# Nanobody substitutions against a YARHG domain-containing protein

The target was a YARHG domain-containing protein from an unclassified Hyphomicrobium.

Target sequence: MKRAFYVVVALAFAGPAMAGDEDPARLCFEDVGCVQNRVIARADAERLGCDQLWTVRNGIFAARGYCFHTERGKQEFGNDGCRYPVQEDVPLNDFERANIRIIQSIEKRRGC

Starting nanobody, numbered sequentially: EVQLVESGGGLVQAGDSLRLSCTASGRTFSISLVAWFRQAPGKEREFVSVIRRSDGSTDYADSVRGRFSISADSAKNTVYLQMNSLKPEDTAVYYCAVRYYWIPGQQRSPPGYRHWGQGTQVTVSS

In silico complex, binder last:
Amino acid sequence: MKRAFYVVVALAFAGPAMAGDEDPARLCFEDVGCVQNRVIARADAERLGCDQLWTVRNGIFAARGYCFHTERGKQEFGNDGCRYPVQEDVPLNDFERANIRIIQSIEKRRGC
Amino acid sequence: EVQLVESGGGLVQAGDSLRLSCTASGRTFSISLVAWFRQAPGKEREFVSVIRRSDGSTDYADSVRGRFSISADSAKNTVYLQMNSLKPEDTAVYYCAVRYYWIPGQQRSPPGYRHWGQGTQVTVSS
Repeated sequence: MKRAFYVVVALAFAGPAMAGDEDPARLCFEDVGCVQNRVIARADAERLGCDQLWTVRNGIFAARGYCFHTERGKQEFGNDGCRYPVQEDVPLNDFERANIRIIQSIEKRRGC
Repeated sequence: EVQLVESGGGLVQAGDSLRLSCTASGRTFSISLVAWFRQAPGKEREFVSVIRRSDGSTDYADSVRGRFSISADSAKNTVYLQMNSLKPEDTAVYYCAVRYYWIPGQQRSPPGYRHWGQGTQVTVSS
């Protein structure tokens, strides 16, 4: 008599590892996607609230090593390992600059 | 707007296993990372493990790597921490926490984890 036996495969003890020091920083948000290598769709950013818009915009500076001076920035991102105390010195690429402009235009229109 | 409820803690013997659950409710679509932290009496809160919602990738503190496994069931909005080969030094309150973004290299740091659960006690006796 043949017994059908399902062997439940044990849980994977190690899933795929997160990117570490070997990979470039990749800042990505579930709602707008990755912001360092593409321009986000304005329609996606329009669905974000003011707090989320602030987080995406300042996340771009954080990923590039900005040293926050505001309590909100320090509490949200921390300053461990930061490099640039002056925001204008932060080395942003063209995608990051475009995404900041999109987010800022929405923040301004909403009065965030 | 997101609420997190941990469960599954308890008192166990060294060498035993436990599975913790963290169930998220409310506005969960924007969650990027779900992490476990723990805090033993008189110690700082420390990173345990994290999973990224979009691709299932994980990270572990060295002290738990190979013994603990983090996984997700997106249909239930639940993240699990399977804790095997438990040791007395694993005794702590375990907290789940969520972050809405991922910056590689910063996933282990408490800043940026926007919402925290109430914690669940794990006690491992000798």

All structures and binding outcomes were predicted from computed complexes rather than measured.

## Design 1: Gln106Arg

The main effect of Gln106Arg was a much stronger predicted interaction than in the starting design. In CDR3, glutamine had only grazed target Ala62 and Phe77, whereas arginine hydrogen-bonded to both backbones, probably helped by its longer reach and multiple donors. Binder Trp102 also gained a backbone hydrogen bond with target Cys28. This design became the reference.

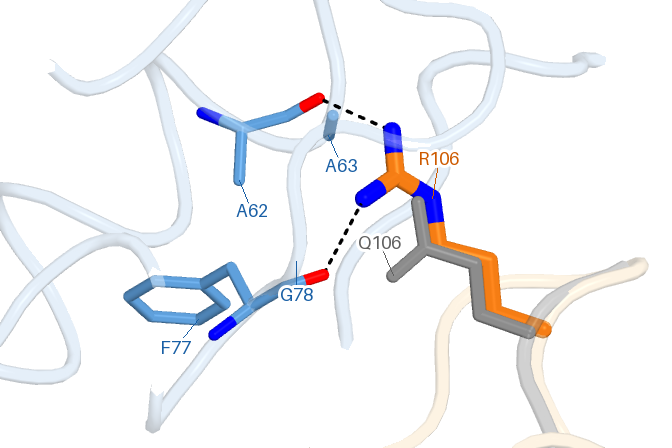
Gln106Arg near target Ala62 and Phe77, with the old side chain gray, the new one orange and target residues blue. In every panel, a dashed line is a polar contact in that particular model; only those that persist from model to model count as bonds in the text.

## Design 2: Pro111Tyr and Arg114Tyr

With Pro111Tyr and Arg114Tyr, predicted binding was far weaker than for the reference. In CDR3, Tyr111 packed against target Gln75, Phe77 and Gly78, which proline had only brushed. Tyr114, however, made no stable contact, forfeiting arginine's salt bridges to target Asp51 and Glu76 and its hydrogen bond to Thr55. That loss probably outweighed the added packing.

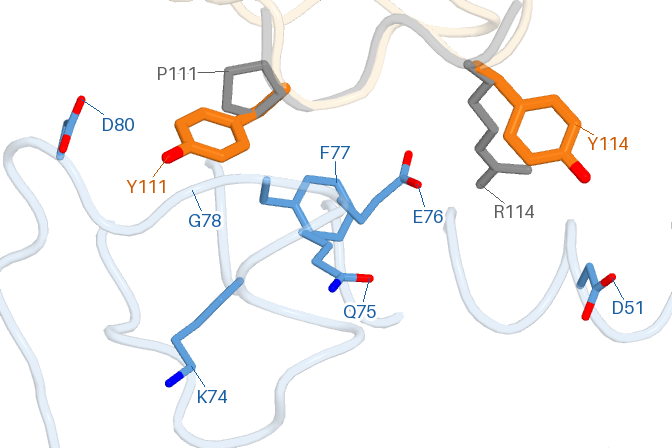
Pro111Tyr and Arg114Tyr beside target Asp51, Gln75, Glu76 and Phe77.

## Design 3: Pro104Glu and Pro111Ser

Modelled with the target, the Pro104Glu/Pro111Ser variant appeared to bind more strongly. CDR3 Pro104 had packed against target Arg26. In a shifted pose, glutamate packed against target Ala25 as well and hydrogen-bonded to the Arg26 backbone, plausibly helped by the backbone NH that proline lacks. Position 111 remained peripheral, although its contribution was not isolated. Both substitutions entered the reference.

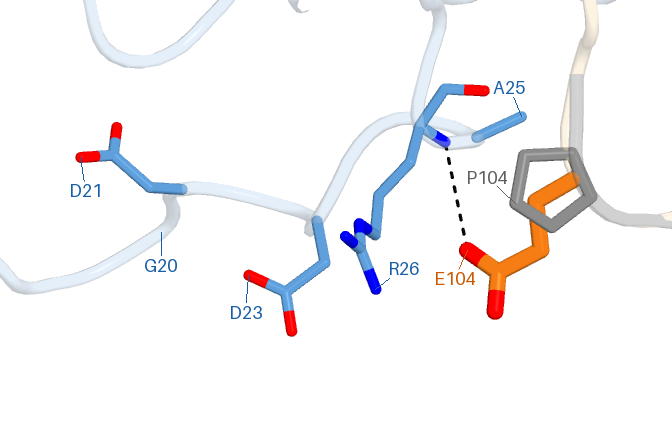
Pro104Glu beside target Ala25 and Arg26.

## Design 4: Tyr101Leu and Ser111Val

In the Tyr101Leu/Ser111Val variant, predicted recognition was far poorer, and no reliable pose emerged. CDR3 Tyr101 had packed against target Leu27, Phe29, Thr55, Glu76 and Phe77 and hydrogen-bonded to Glu76. Leucine lacks both the ring and the hydroxyl, making it a likelier cause than the change at lightly engaged Ser111.

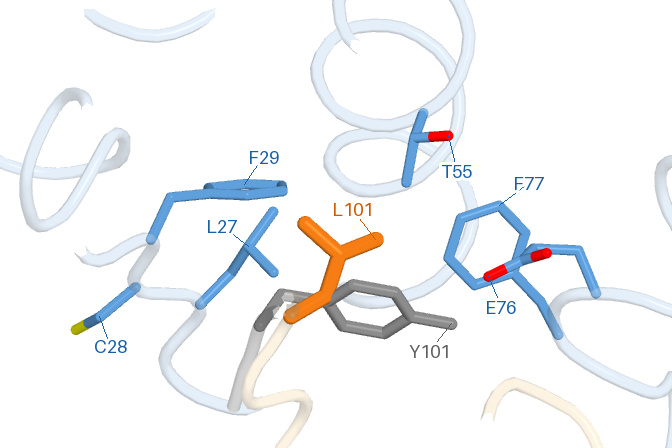
Tyr101Leu, overlaid on the reference pose, among target Leu27, Phe29, Thr55, Glu76 and Phe77.

## Design 5: Tyr101Glu and Arg106Asp

Together, Tyr101Glu and Arg106Asp greatly weakened the predicted interaction. The nanobody bound in a different pose, with Glu101 merely skimming target Arg26. Asp106 retained none of arginine's hydrogen bonds to the backbone of target Ala62, Phe77 and Gly78. Carboxylates probably suited neither tyrosine's largely hydrophobic site nor backbone oxygens that call for donors.

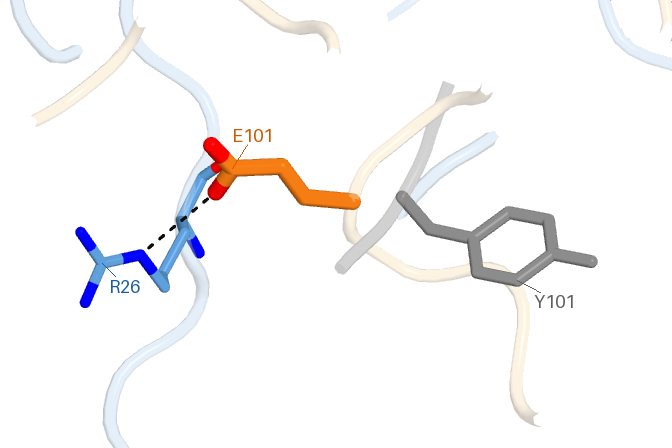
Tyr101Glu near target Arg26, with the reference binder overlaid on the new pose.

## Design 6: Arg106Gln and Ser111Pro

The binder with Arg106Gln and Ser111Pro was predicted to be much weaker than the reference. Neither restored starting residue contacted the target steadily, and binder Glu104 lost a hydrogen bond to the target Arg26 backbone. Losing arginine's hydrogen bonds probably mattered most, consistent with design 1.

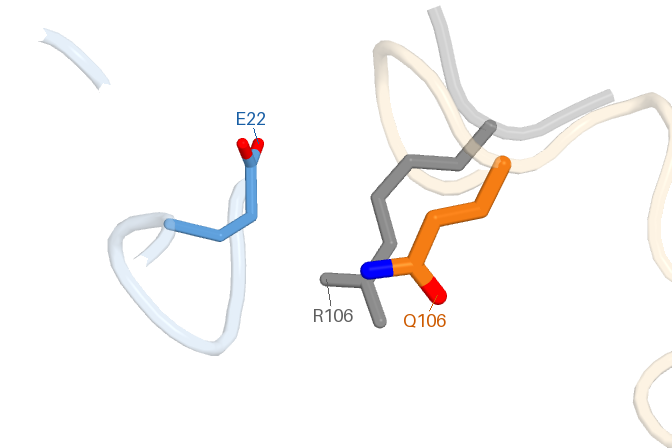
Arg106Gln and target Glu22, with the reference binder overlaid on the new pose.

## Design 7: Ser32Asp and Gly112Gln

The modelled Ser32Asp/Gly112Gln variant appeared to be a far weaker binder, with no dependable pose. CDR1 Ser32 had lightly touched target Cys28 and Glu30, while CDR3 Gly112 had formed a backbone hydrogen bond with target Glu76. Charge repulsion from Glu30, crowding near Glu76, or both could have been responsible.

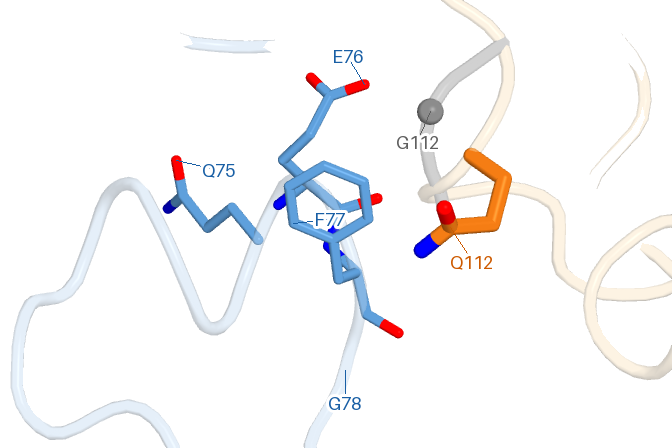
Gly112Gln, overlaid on the reference pose, beside target Gln75 to Gly78.

## Design 8: Glu104Pro and Ser111Gly

With Glu104Pro and Ser111Gly, recognition was predicted to be much poorer. Proline still packed against target Arg26 but lost glutamate's hydrogen bonds there, and Gly111 made only faint contact. The pose shifted, and binder Trp102 stopped packing against target Arg26 and Cys28. This largely reversed the contact changes of design 3, suggesting that Glu104 helped seat CDR3.

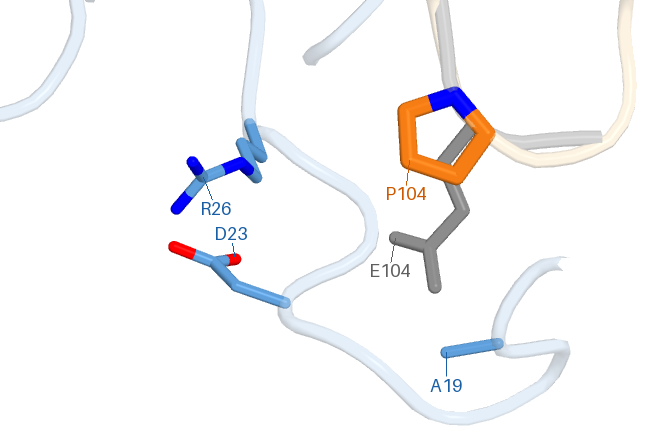
Glu104Pro near target Ala19, Asp23 and Arg26, with the reference binder overlaid on the new pose.

## Design 9: Phe29Tyr and Ile31Leu

The net effect of Phe29Tyr and Ile31Leu was a weaker predicted interaction. Both CDR1 positions lay only loosely against target Glu30, before and after, so local contacts did not explain the decline. Elsewhere, binder Glu104 and Arg106 each lost a hydrogen bond to the target backbone, while binder Ser32 gained one.

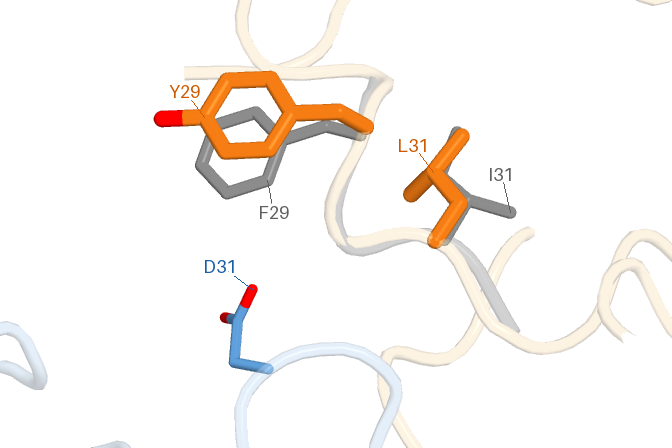
Phe29Tyr and Ile31Leu near target Asp31.

## Design 10: Trp102Asp and Ile103Gln

Carrying Trp102Asp and Ile103Gln, the binder was predicted to be far weaker and could not be placed reliably. In CDR3, Trp102 had packed against target Arg26 and Cys28, and Ile103 against target Leu27 and Phe77. Polar glutamine plausibly suited the latter hydrophobic patch poorly, although the substitutions were not separated.

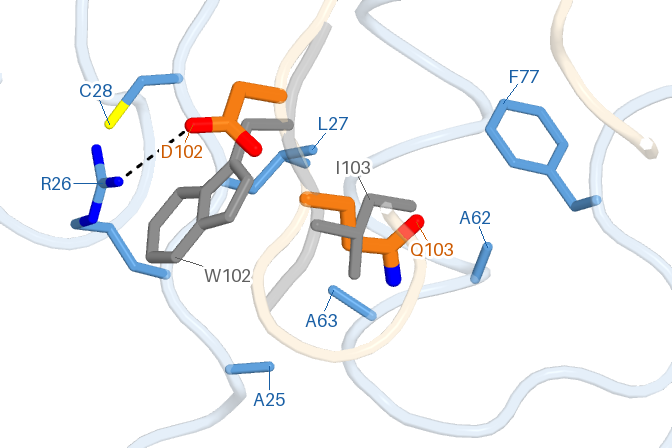
Trp102Asp and Ile103Gln near target Arg26, Leu27, Cys28 and Phe77.

## Design 11: Ser30Gly and Gly112Lys

In the modelled complex, Ser30Gly with Gly112Lys appeared to bind much more weakly. Gly30 in CDR1 lost serine's hydrogen bond to target Asp31, and Lys112 lost the backbone bond to target Glu76. The pose shifted, and binder Tyr101 also lost its hydrogen bonds to Glu76. As in design 7, a side chain at position 112 may have obstructed close approach.

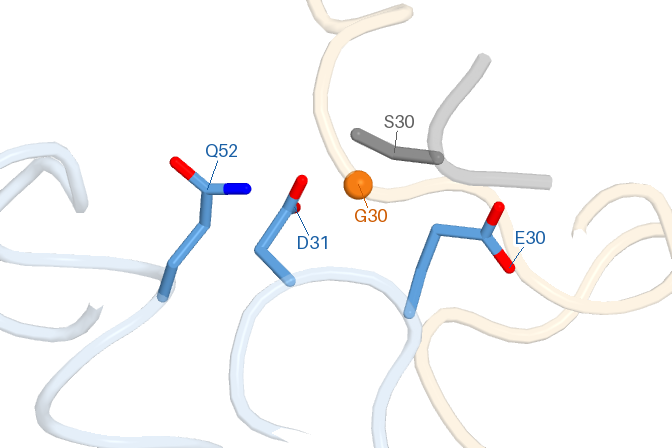
Ser30Gly near target Glu30, Asp31 and Gln52.

## Design 12: Phe29His

In the Phe29His variant, predicted recognition was essentially intact. Like phenylalanine, histidine only brushed target Glu30 and Asp31, suggesting that this peripheral position tolerated a more polar ring. New hydrogen bonds from binder Ser32 and Ser111 to the target backbone brought no clear advantage, and the reference was retained.

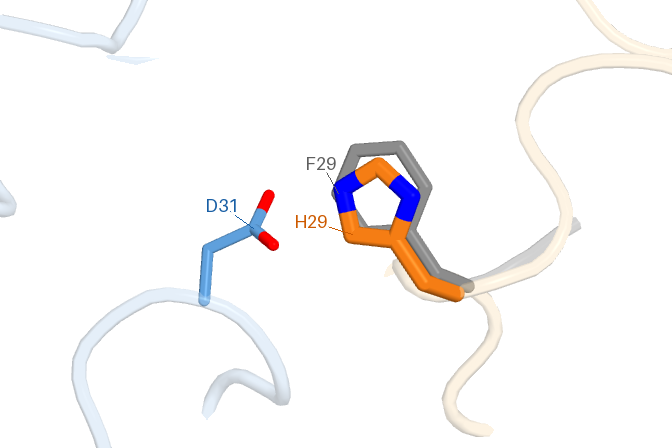
Phe29His beside target Asp31.

## Design 13: Phe29His and Ser30Asn

Combining Phe29His with Ser30Asn left the predicted interaction about unchanged. His29 remained peripheral, and Asn30 traded serine's hydrogen bond to target Asp31 for slight contact with target Glu30, Asp31 and Gln52. That bond therefore seemed dispensable, and neither substitution was kept.

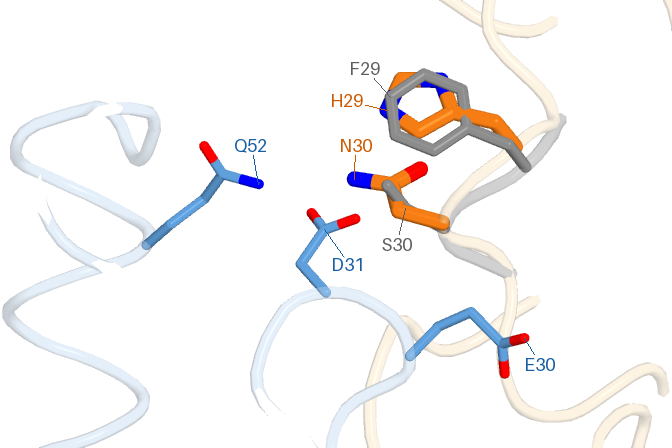
Phe29His and Ser30Asn near target Glu30, Asp31 and Gln52.

## Design 14: Ser32Thr and Trp102Asp

The binder with Ser32Thr and Trp102Asp was predicted to be stronger than the reference. Asp102 replaced tryptophan's packing with a salt bridge to target Arg26 and preserved the backbone bond with Cys28. Thr32 hydrogen-bonded to the backbone of target Glu30, which serine had only grazed in the reference. These gains apparently outweighed a hydrogen bond lost from each of binder Glu104 and Arg106. Both substitutions were carried forward, and the tolerance of Asp102 pointed to Ile103Gln as the likelier problem in design 10.

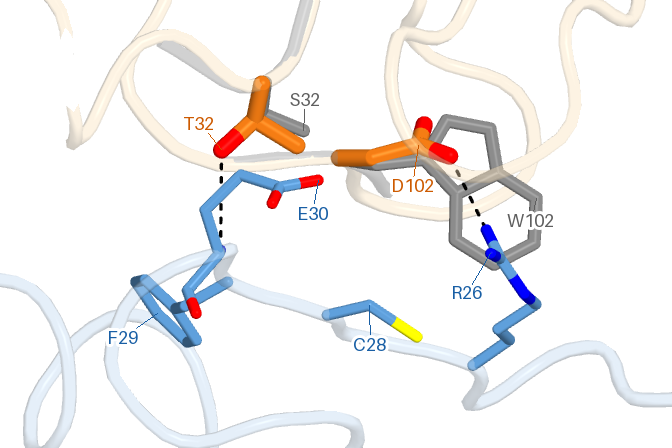
Ser32Thr and Trp102Asp near target Arg26, Cys28 and Glu30, with the previous reference overlaid on the new pose.

## Design 15: Arg52Phe and Ser111Gly

When modelled, the Arg52Phe/Ser111Gly variant appeared to be a much weaker binder. CDR2 Arg52 had packed against target Met18, close to the like charge of target Arg26. Phenylalanine packed against Arg26 instead, in a different pose that moved position 111 from target Gln75 and Glu76 toward Asp80. Removing the apparent repulsion was thus insufficient, and either substitution could have disturbed the pose.

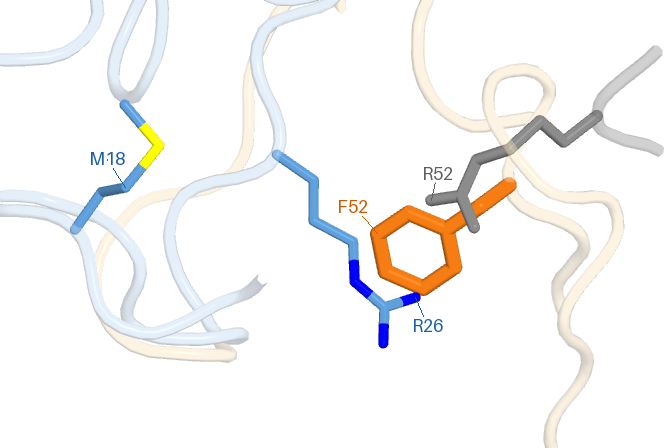
Arg52Phe near target Met18 and Arg26.

## Design 16: Ser30Phe and Asp102Ser

In the Ser30Phe/Asp102Ser variant, predicted recognition was far poorer. Phe30 exchanged a hydrogen bond to target Asp31 for packing against Asp31 and Gln52. Ser102 kept the backbone bond with target Cys28 but lost the Arg26 salt bridge, and CDR2 lost packing against target Pro16 and Met18. The missing charge and the added bulk may both have contributed.

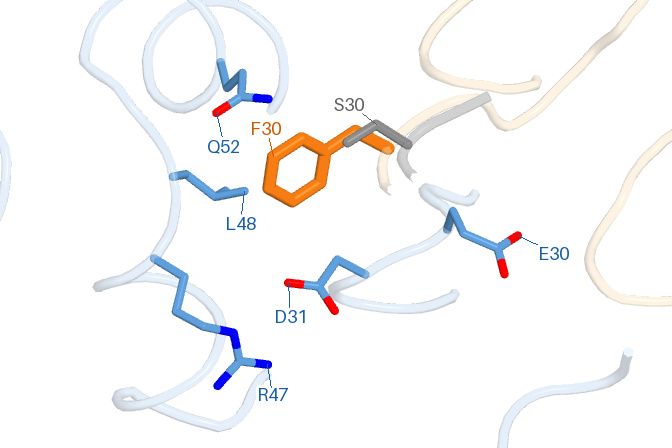
Ser30Phe near target Glu30, Asp31 and Gln52.

## Final design and preferences of the target

Design 14 was the best overall, combining Ser32Thr, Trp102Asp, Pro104Glu, Gln106Arg and Pro111Ser. It had a confidently modelled interface and was predicted to bind far more strongly than the starting nanobody.

Final sequence: EVQLVESGGGLVQAGDSLRLSCTASGRTFSITLVAWFRQAPGKEREFVSVIRRSDGSTDYADSVRGRFSISADSAKNTVYLQMNSLKPEDTAVYYCAVRYYDIEGRQRSPSGYRHWGQGTQVTVSS

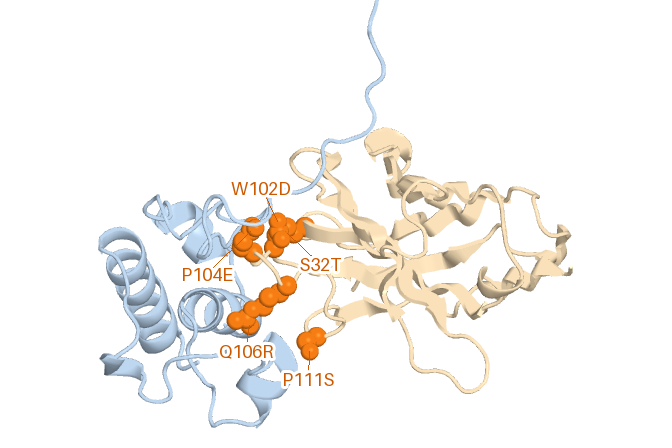
The final complex, with the target pale blue, the binder pale orange and substituted side chains as orange spheres.

The predictions favored an interface carried by CDR3. Binder Tyr101 supplied a hydrogen-bonding aromatic ring among target Leu27, Phe29 and Phe77, and Ile103 added hydrophobic packing. Acidic residues at binder positions 102 and 104 suited target Arg26, through a salt bridge and backbone pairing respectively. Binder Arg106, the only isolated gain, reached the backbone of target Ala62 and Phe77. Binder Gly112 allowed backbone contact with target Glu76, and Arg114 matched the charges of target Asp51 and Glu76. In support, binder Thr32 offered a small polar contact to target Glu30, and CDR2 lay against target Pro16 and Met18.

The predictions disfavored replacing binder Tyr101, Arg106 or Arg114, making position 103 polar, restoring proline at 104, placing an acid at 32 and adding bulk at 112, although this evidence came mostly from paired substitutions. Binder positions 29 and 30 tolerated histidine and asparagine but offered no predicted gain.